# Editing a nanobody against an RNA polymerase subunit

The target is a DNA-directed RNA polymerase subunit from an animal: MFYHISLEHEILLHPRYFGPNLLNTVKQKLFTEVEGTCTGKYGFVIAVTTIDNIGAGVIQPGRGFVLYPVKYKAIVFRPFKGEVVDAVVTQVNKVGLFTEIGPMSCFISRHFISYVVFFENSNPPCYKTVDEDIVIQQDDEIRLKIVGTRVDKNDIFAIGSLMDDYLGLVS

The starting binder is a nanobody: EVQLVESGGGVVQPGGSLRLSCVASRITLSRYVMAWYRQTPGNQRDWLATIFPRGQTEYADSVKGRFTVSRDNAKNTVYLQMNSLRPEDTALYYCRDFYRQYWGQGTLVTVSS

A model of the two together, with the target as the first chain:
């Protein structure tokens, strides 16, 4: 789910940023370049926590840019099958629920929502019980179980289920 | 929407202690990775401490042994207990929700003689 791990990244710095605030500039570039990115190996980089080392700069040919190797730690989100997480519904339609788990998309097929709900093509569209005791629509917070993940180059997305009694709307 | 509210900041002498609180609305903090940061004027926010859903904690070296992060699930509150405070701990302190990327407004801590 969430992990605190050590990572490396190279920062290319334009000569205009050389000066007394070099360290802060490197920190800011690091945050901008790594936070929100994803790899299949480490998952989504949520936030940089520490900068452990800024190595010696390597001057690049031609223009005086300098490449700094940076070692840092970050909180990452890496989804695993069977995990129970909270998500926000972003779209509701005939085929199911589209949700987001922080930076990761998660789809819940209509068949994995519940045996007792049905899709209503209303404004806004929703899934609901006949007695309207349960209504799931856009912007609702739900608790889901990850039943599968798919890694695609620079992204990870999940398939979720609401089929257990402890899953569904988080009031 | 979701709001994080820090409190408990104030003026304290070197060697003193303070307990900061972070109260959340509309989220259950026990299910999220929560962190404390601090910021001095002209600098970026520096990470201090993290508490994970299962109660594990991590600390920056500059505060390890002096600061303790904890959570009270009944009050939906995350705490930062700060002991042996030093003048360099003077900063605006923030809590953060990594899961939804929310920040609080900050609470000011001043350590001066």
């Amino acid at each position: 789910m969430f992990y605190h791990i050590s990572l490396e990244h190279e920062i290319l710095l334009h000569p205009r940023y050389f000066g007394p605030n070099l360290l802060n500039t490197v920190k800011q570039k690091l945050f901008t370049e790594v936070e929100g990115t994803c790899t299949g190996k480490y998952g989504f980089v949520i936030a940089v926590t520490t900068i452990d080392n800024i190595g010696a700069g390597v001057i690049q040919p031609g223009r005086g840019f300098v490449l700094y190797p940076v070692k840092y730690k970050a909180i990452v989100f890496r989804p695993f099958k069977g995990e129970v997480v909270d998500a926000v519904v972003t779209q509701v339609n005939k085929v199911g629920l589209f949700t987001e788990i922080g930076p990761m998309s998660c789809f819940i097929s209509r068949h994995f929502i519940s045996y007792v709900v049905f899709f209503e093509n209303s404004n806004p569209p929703c899934y609901k019980t006949v007695d309207e005791d349960i209504v799931i629509q856009q912007d609702d917070e739900i608790r889901l179980k990850i039943v599968g993940t798919r890694v695609d180059k620079n992204d990870i997305f999940a398939i979720g289920s609401l089929m257990d009694d402890y899953l569904g709307l988080v009031s | 929407e979701v709001q994080l509210v820090e409190s408990g900041g104030g003026v304290v002498q070197p060697g003193g202690s303070l307990r900061l609180s972070c109260v959340a609305s509309r989220i259950t903090l026990s299910r999220y990775v929560m962190a404390w940061y601090r910021q001095t004027p002209g600098n970026q926010r520096d990470w201090l401490a993290t508490i994970f859903p299962r109660g594990q904690t991590e600390y920056a070296d500059s505060v390890k042994g002096r600061f303790t992060v904890s959570r009270d699930n009944a009050k939906n509150t995350v705490y930062l207990q700060m002991n042996s405070l030093r003048p360099e701990d003077t900063a605006l302190y923030y809590c953060r929700d990594f899961y939804r990327q929310y920040w609080g407004q900050g609470t000011l801590v001043t350590v001066s003689s």

In the starting model, binder V33, W47, F52 and E58 cover the target's F2, H4, T49 and T50, while binder F98 rests against target I46, A47 and I75. Binder R31, Y32, Y99 and R100 face a charged patch formed by target D86, E141 and R143.

All structures and binding outcomes here are computed, and none is measured. Numbering runs sequentially along each chain, without an antibody scheme. Each round edits the current lead, initially the starting nanobody.

## Round 1

How would you describe the impact of Y99->L + Q101->L on binding?

Prediction: Negligible, most likely. In CDR3, L99 gives up tyrosine's contacts with target F2, D86 and I101 but forms a backbone hydrogen bond with target G102, which may compensate. Binder L101 only grazes the target. The current lead stays.

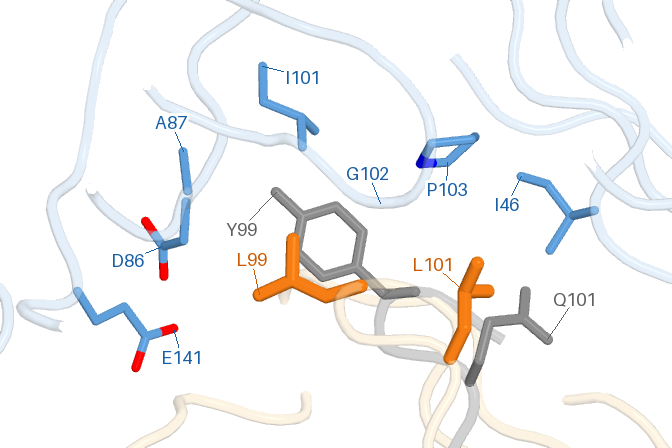
Y99->L + Q101->L near target I46, D86, I101 and G102, with old side chains gray, new ones orange and target residues blue. Throughout, dashed lines are the polar contacts of just the one model drawn; the description keeps to bonds found in a majority of the models.

## Round 2

What's the verdict on E58->D + Q101->G?

Prediction: Very favourable, with much stronger binding. In CDR2, E58 simply lies against target H4, whereas the shorter D58 also hydrogen-bonds to it. Binder G101 sheds a marginal contact, and binder F52 gains target Y3 and H4. The new bond plausibly helps, though neither edit is tested alone. Both carry forward.

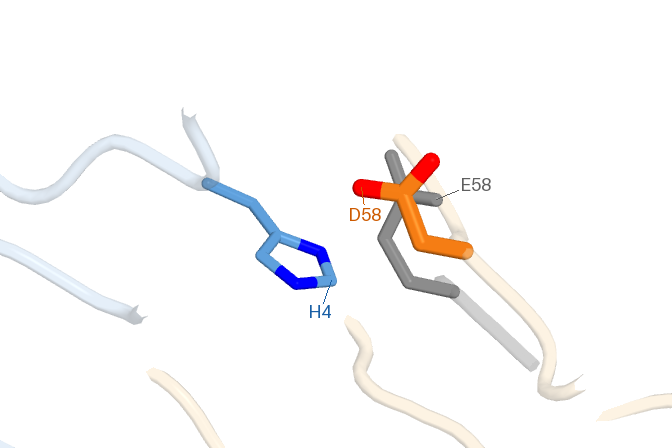
E58->D beside target H4.

## Round 3

How does binding shift, if at all, with T28->W + D58->T?

Prediction: It shifts sharply downward. The variant cannot be placed reliably, so its contacts are unknown. Threonine may be ill-suited to D58's bond with target H4, or tryptophan too bulky where CDR1's T28 skims target R143. Both edits are dropped.

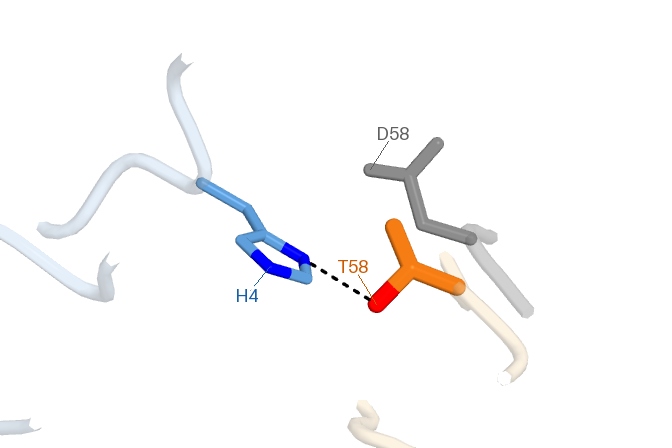
D58->T beside target H4.

## Round 4

True or false: the Y32->H + F52->I variant binds less tightly than the current lead.

Prediction: True, far less tightly. CDR1 position 32 switches its hydrogen bond from target D86 to E141. In CDR2, F52 covers target F2, Y3 and H4, but I52 merely brushes F2. New contacts elsewhere apparently cannot replace the broad ring. Neither edit is kept.

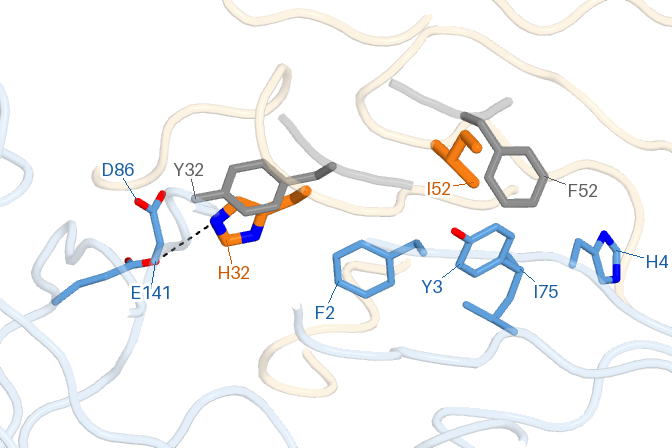
Y32->H + F52->I among target F2, Y3, H4, D86 and E141.

## Round 5

Is R31->W + R100->F enhancing, neutral or detrimental for affinity?

Prediction: Detrimental. CDR1's R31 loses its hydrogen bond to the backbone of target V84, and CDR3's R100 loses its salt bridge with target E141. Neither replacement ring makes much contact, suggesting that this polar patch suits arginine better. The current lead stands.

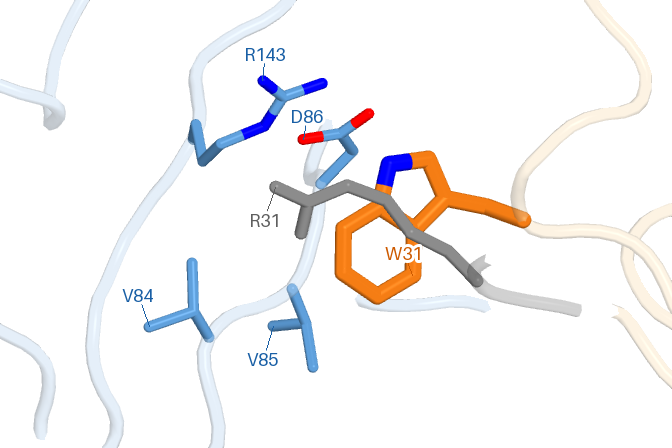
R31->W near target V84, D86 and R143.

## Round 6

Does F98->W + Y99->R reduce the binder's hold on the target?

Prediction: Yes, greatly. No dependable pose emerges. In the current lead, these CDR3 residues meet hydrophobic target side chains, including I46, I75 and F2, so a larger ring or an added charge may fit poorly. Both are discarded.

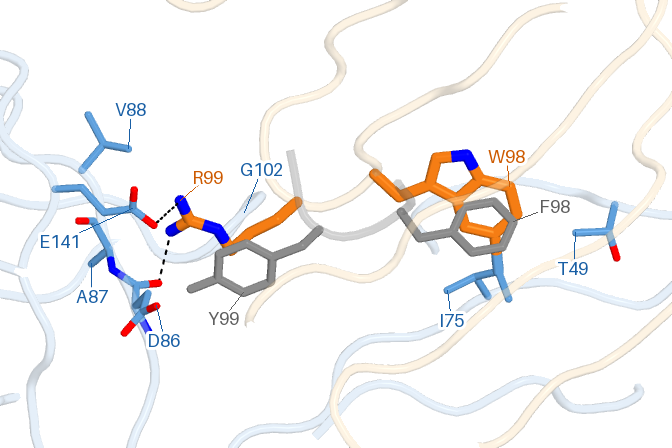
F98->W + Y99->R near target I75, D86 and E141.

## Round 7

What impact does P53->S + Y99->N have on binding?

Prediction: Positive, most likely. CDR2 position 53 makes no lasting contact either way. Binder N99 keeps target F2 but releases D86 and I101. Meanwhile binder F98 reaches target F2, and framework D46 forms a salt bridge with target K27. The smaller residue may let its neighbours settle, or serine may relax CDR2. Both edits join the current lead.

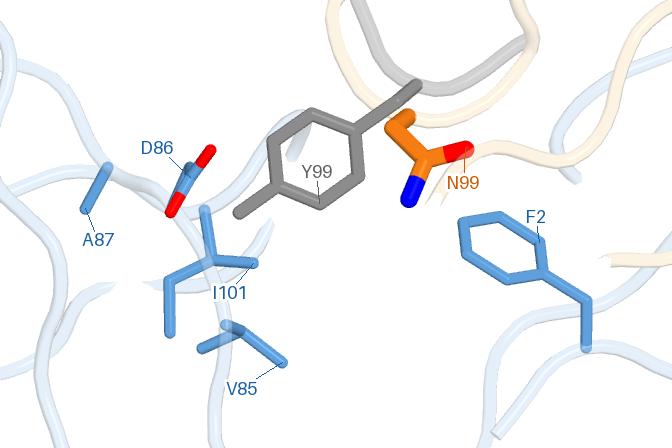
Y99->N near target F2, D86 and I101.

## Round 8

What's the verdict on Y32->K + D58->F?

Prediction: Very unfavourable, with much weaker binding. The modelled placement is uncertain. Phenylalanine's side chain cannot reproduce D58's hydrogen bond to target H4, and lysine replaces the tyrosine bonded to target D86. Either could be responsible, and neither is kept.

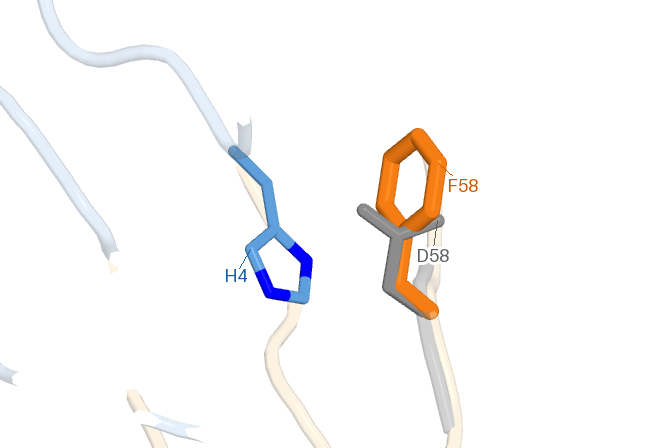
D58->F beside target H4, with the variant laid onto the earlier design's pose.

## Round 9

Which way, if any, does binding shift with T28->N + R54->D?

Prediction: It shifts upward. In CDR1, N28 meets target V170, where T28 has no stable partner. In CDR2, D54 loses arginine's faint touch on target M1. Binder R31, Y32 and N99 gain contacts with target D86, E141 and G102 respectively, though binder R100 loses its salt bridge. The benefit may come from this wider adjustment. Both edits carry forward.

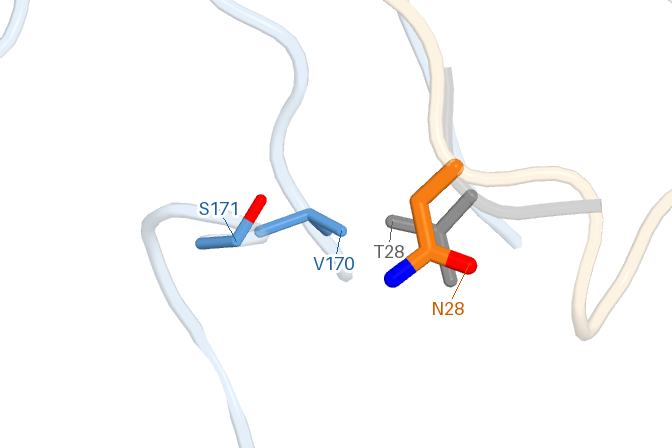
T28->N near target V170 and S171, with the old binder laid onto the new pose.

## Round 10

True or false: I27->F + R100->G loosens binding.

Prediction: True, by a wide margin. CDR1's I27 grazes target E141 and binder R100 leans on target V88, but neither replacement holds a contact. Binder R31, Y32 and N99 also lose interactions, perhaps because glycine leaves CDR3 less supported. The current lead is unchanged.

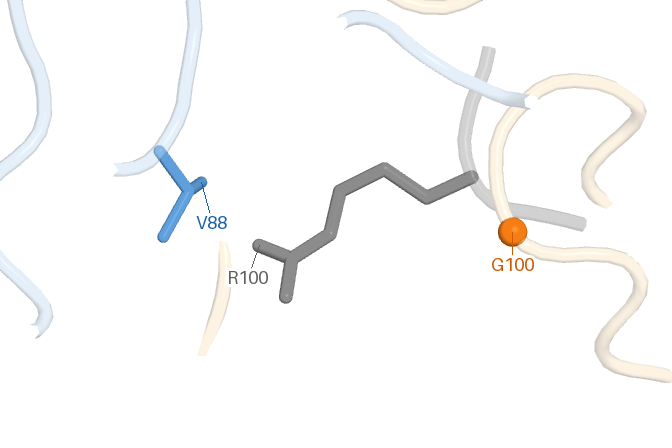
R100->G beside target V88.

## Round 11

How would you classify N28->F + N99->L: enhancing, neutral or detrimental?

Prediction: Detrimental. Binder F28 only skims target R143 and V170. Binder L99 nestles among target F2, F77, I101 and G102 but lacks N99's backbone bond, and binder Y32 swaps target E141 for D86. Leucine at 99 is tolerated in round 1, so the cost may lie in its new context or in F28. Both are dropped.

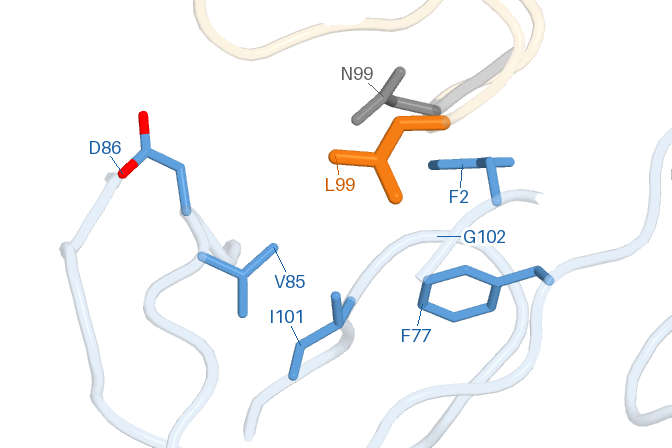
N99->L among target F2, F77, I101 and G102.

## Round 12

Does F52->I + F98->L weaken the hold on the target?

Prediction: Yes, severely. The variant finds no trustworthy position. Both binder rings ordinarily touch target F2, with F98 also covering target I46, A47 and I75, and smaller aliphatic groups probably cannot fill that space. Neither edit is kept.

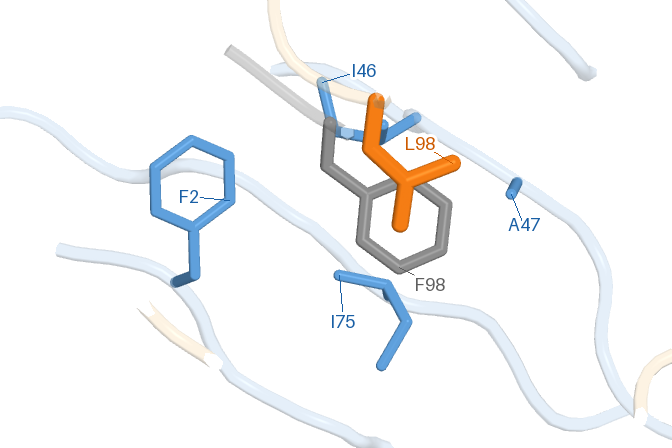
F98->L near target F2, I46, A47 and I75.

## Round 13

How would you describe the effect of R31->A + F52->Y?

Prediction: Negative, most likely. Binder A31 loses arginine's contacts with target V84, D86 and R143. Binder Y52 keeps target F2 but loses Y3. Removing the like-charge pairing with target R143 evidently does not offset these losses. The current lead stays.

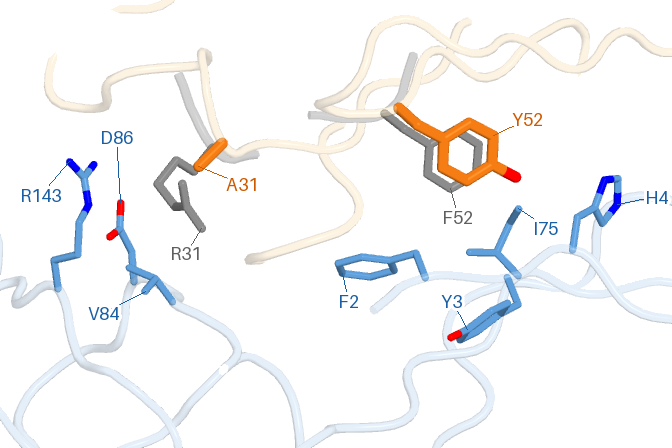
R31->A + F52->Y near target F2, Y3, V84, D86 and R143.

## Round 14

What's the verdict on I27->L + D58->N?

Prediction: Neutral, with binding about unchanged. Binder L27 grazes target E141 as isoleucine does, and binder N58 preserves the hydrogen bond to target H4. Length and hydrogen bonding therefore seem to matter more than charge at 58. The edits are not adopted.

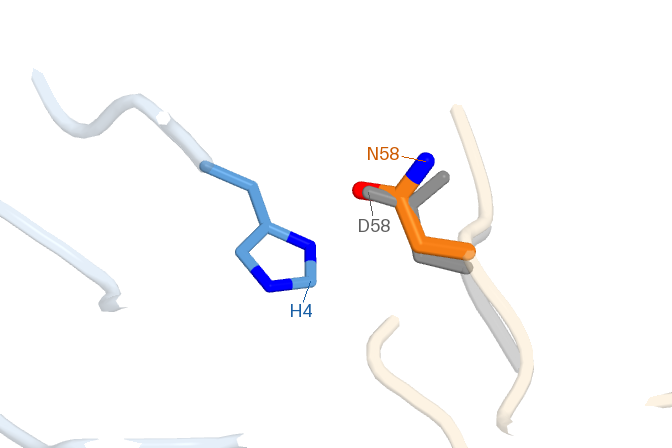
D58->N beside target H4.

## Round 15

Does binding shift with R96->Y + F98->M?

Prediction: It shifts far downward. CDR3 position 96 stays at the fringe of target I46 and A47. Binder M98 retains target I46 and I75 but loses F2 and A47, and the pose moves. A flexible chain seems a poor substitute for the ring. Both edits are dropped.

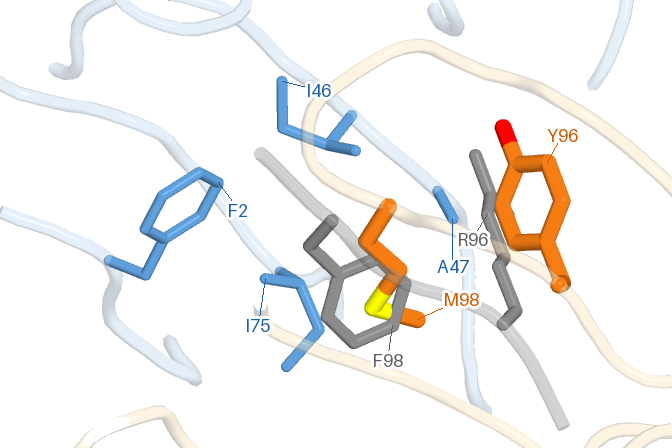
R96->Y + F98->M near target F2, I46, A47 and I75.

## Round 16

True or false: the S30->R + Y32->R variant binds less tightly than the current lead.

Prediction: True. In CDR1, R30 loses serine's light touch on target R143. Binder R32 forms a salt bridge with target E141, replacing tyrosine's hydrogen bond and packing, while binder R31 and N99 lose contacts. Three consecutive arginines near target R143 may concentrate too much positive charge. Neither edit is kept.

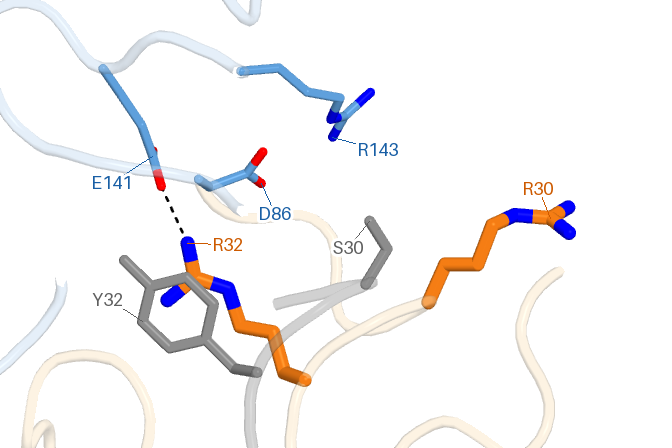
S30->R + Y32->R near target D86, E141 and R143.

## Round 17

Is the effect of I27->G + F52->K on affinity enhancing, neutral or detrimental?

Prediction: Strongly detrimental. Binder G27 loses a slight contact with target E141. Binder K52 hydrogen-bonds to the backbone of target F2 but gives up packing against F2 and Y3, probably a poor exchange on this aromatic surface. Both are discarded.

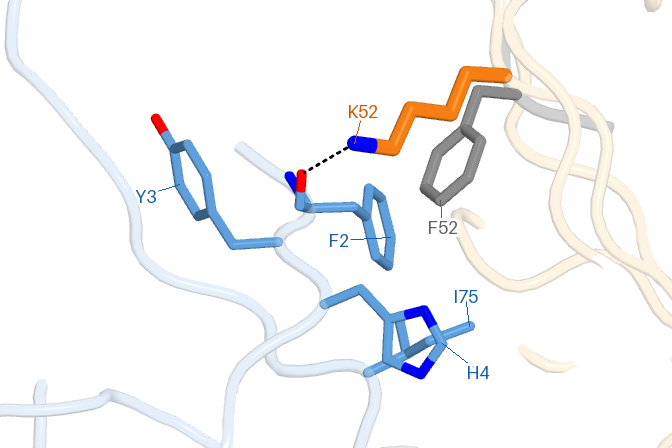
F52->K near target F2, Y3, H4 and I75.

## What this target wants

The best design comes from round 9 and carries T28->N + P53->S + R54->D + E58->D + Y99->N + Q101->G. It is predicted to bind far better than the start, with a confidently modelled interface.

Its sequence is: EVQLVESGGGVVQPGGSLRLSCVASRINLSRYVMAWYRQTPGNQRDWLATIFSDGQTDYADSVKGRFTVSRDNAKNTVYLQMNSLRPEDTALYYCRDFNRGYWGQGTLVTVSS

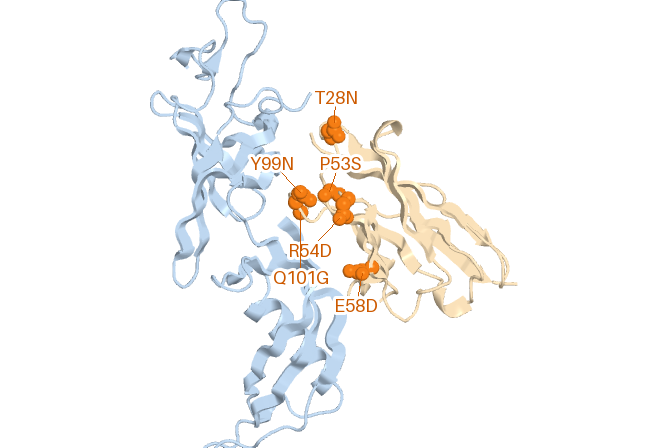
The final complex, with the target pale blue, the binder pale orange and side chains that differ from the start as orange spheres.

Because edits come in pairs, preferences at single positions are inferences. The predictions favor phenylalanine at binder 52 and 98, against the aromatic and hydrophobic surface around target F2. Every variant replacing either ring fares worse. The unedited binder V33 and W47 flank this core.

At binder 58, they favor a short hydrogen-bonding partner for target H4, either aspartate or asparagine. Along the charged patch, they favor binder R31 reaching the backbone of target V84, Y32 meeting target E141, and R100 beside target V88. Asparagine suits binder 28, by target V170, and binder 99, by target F2 and G102.

The predictions argue against large aromatics at binder 28, extra positive charge in CDR1, and trading established packing for a lone hydrogen bond or salt bridge.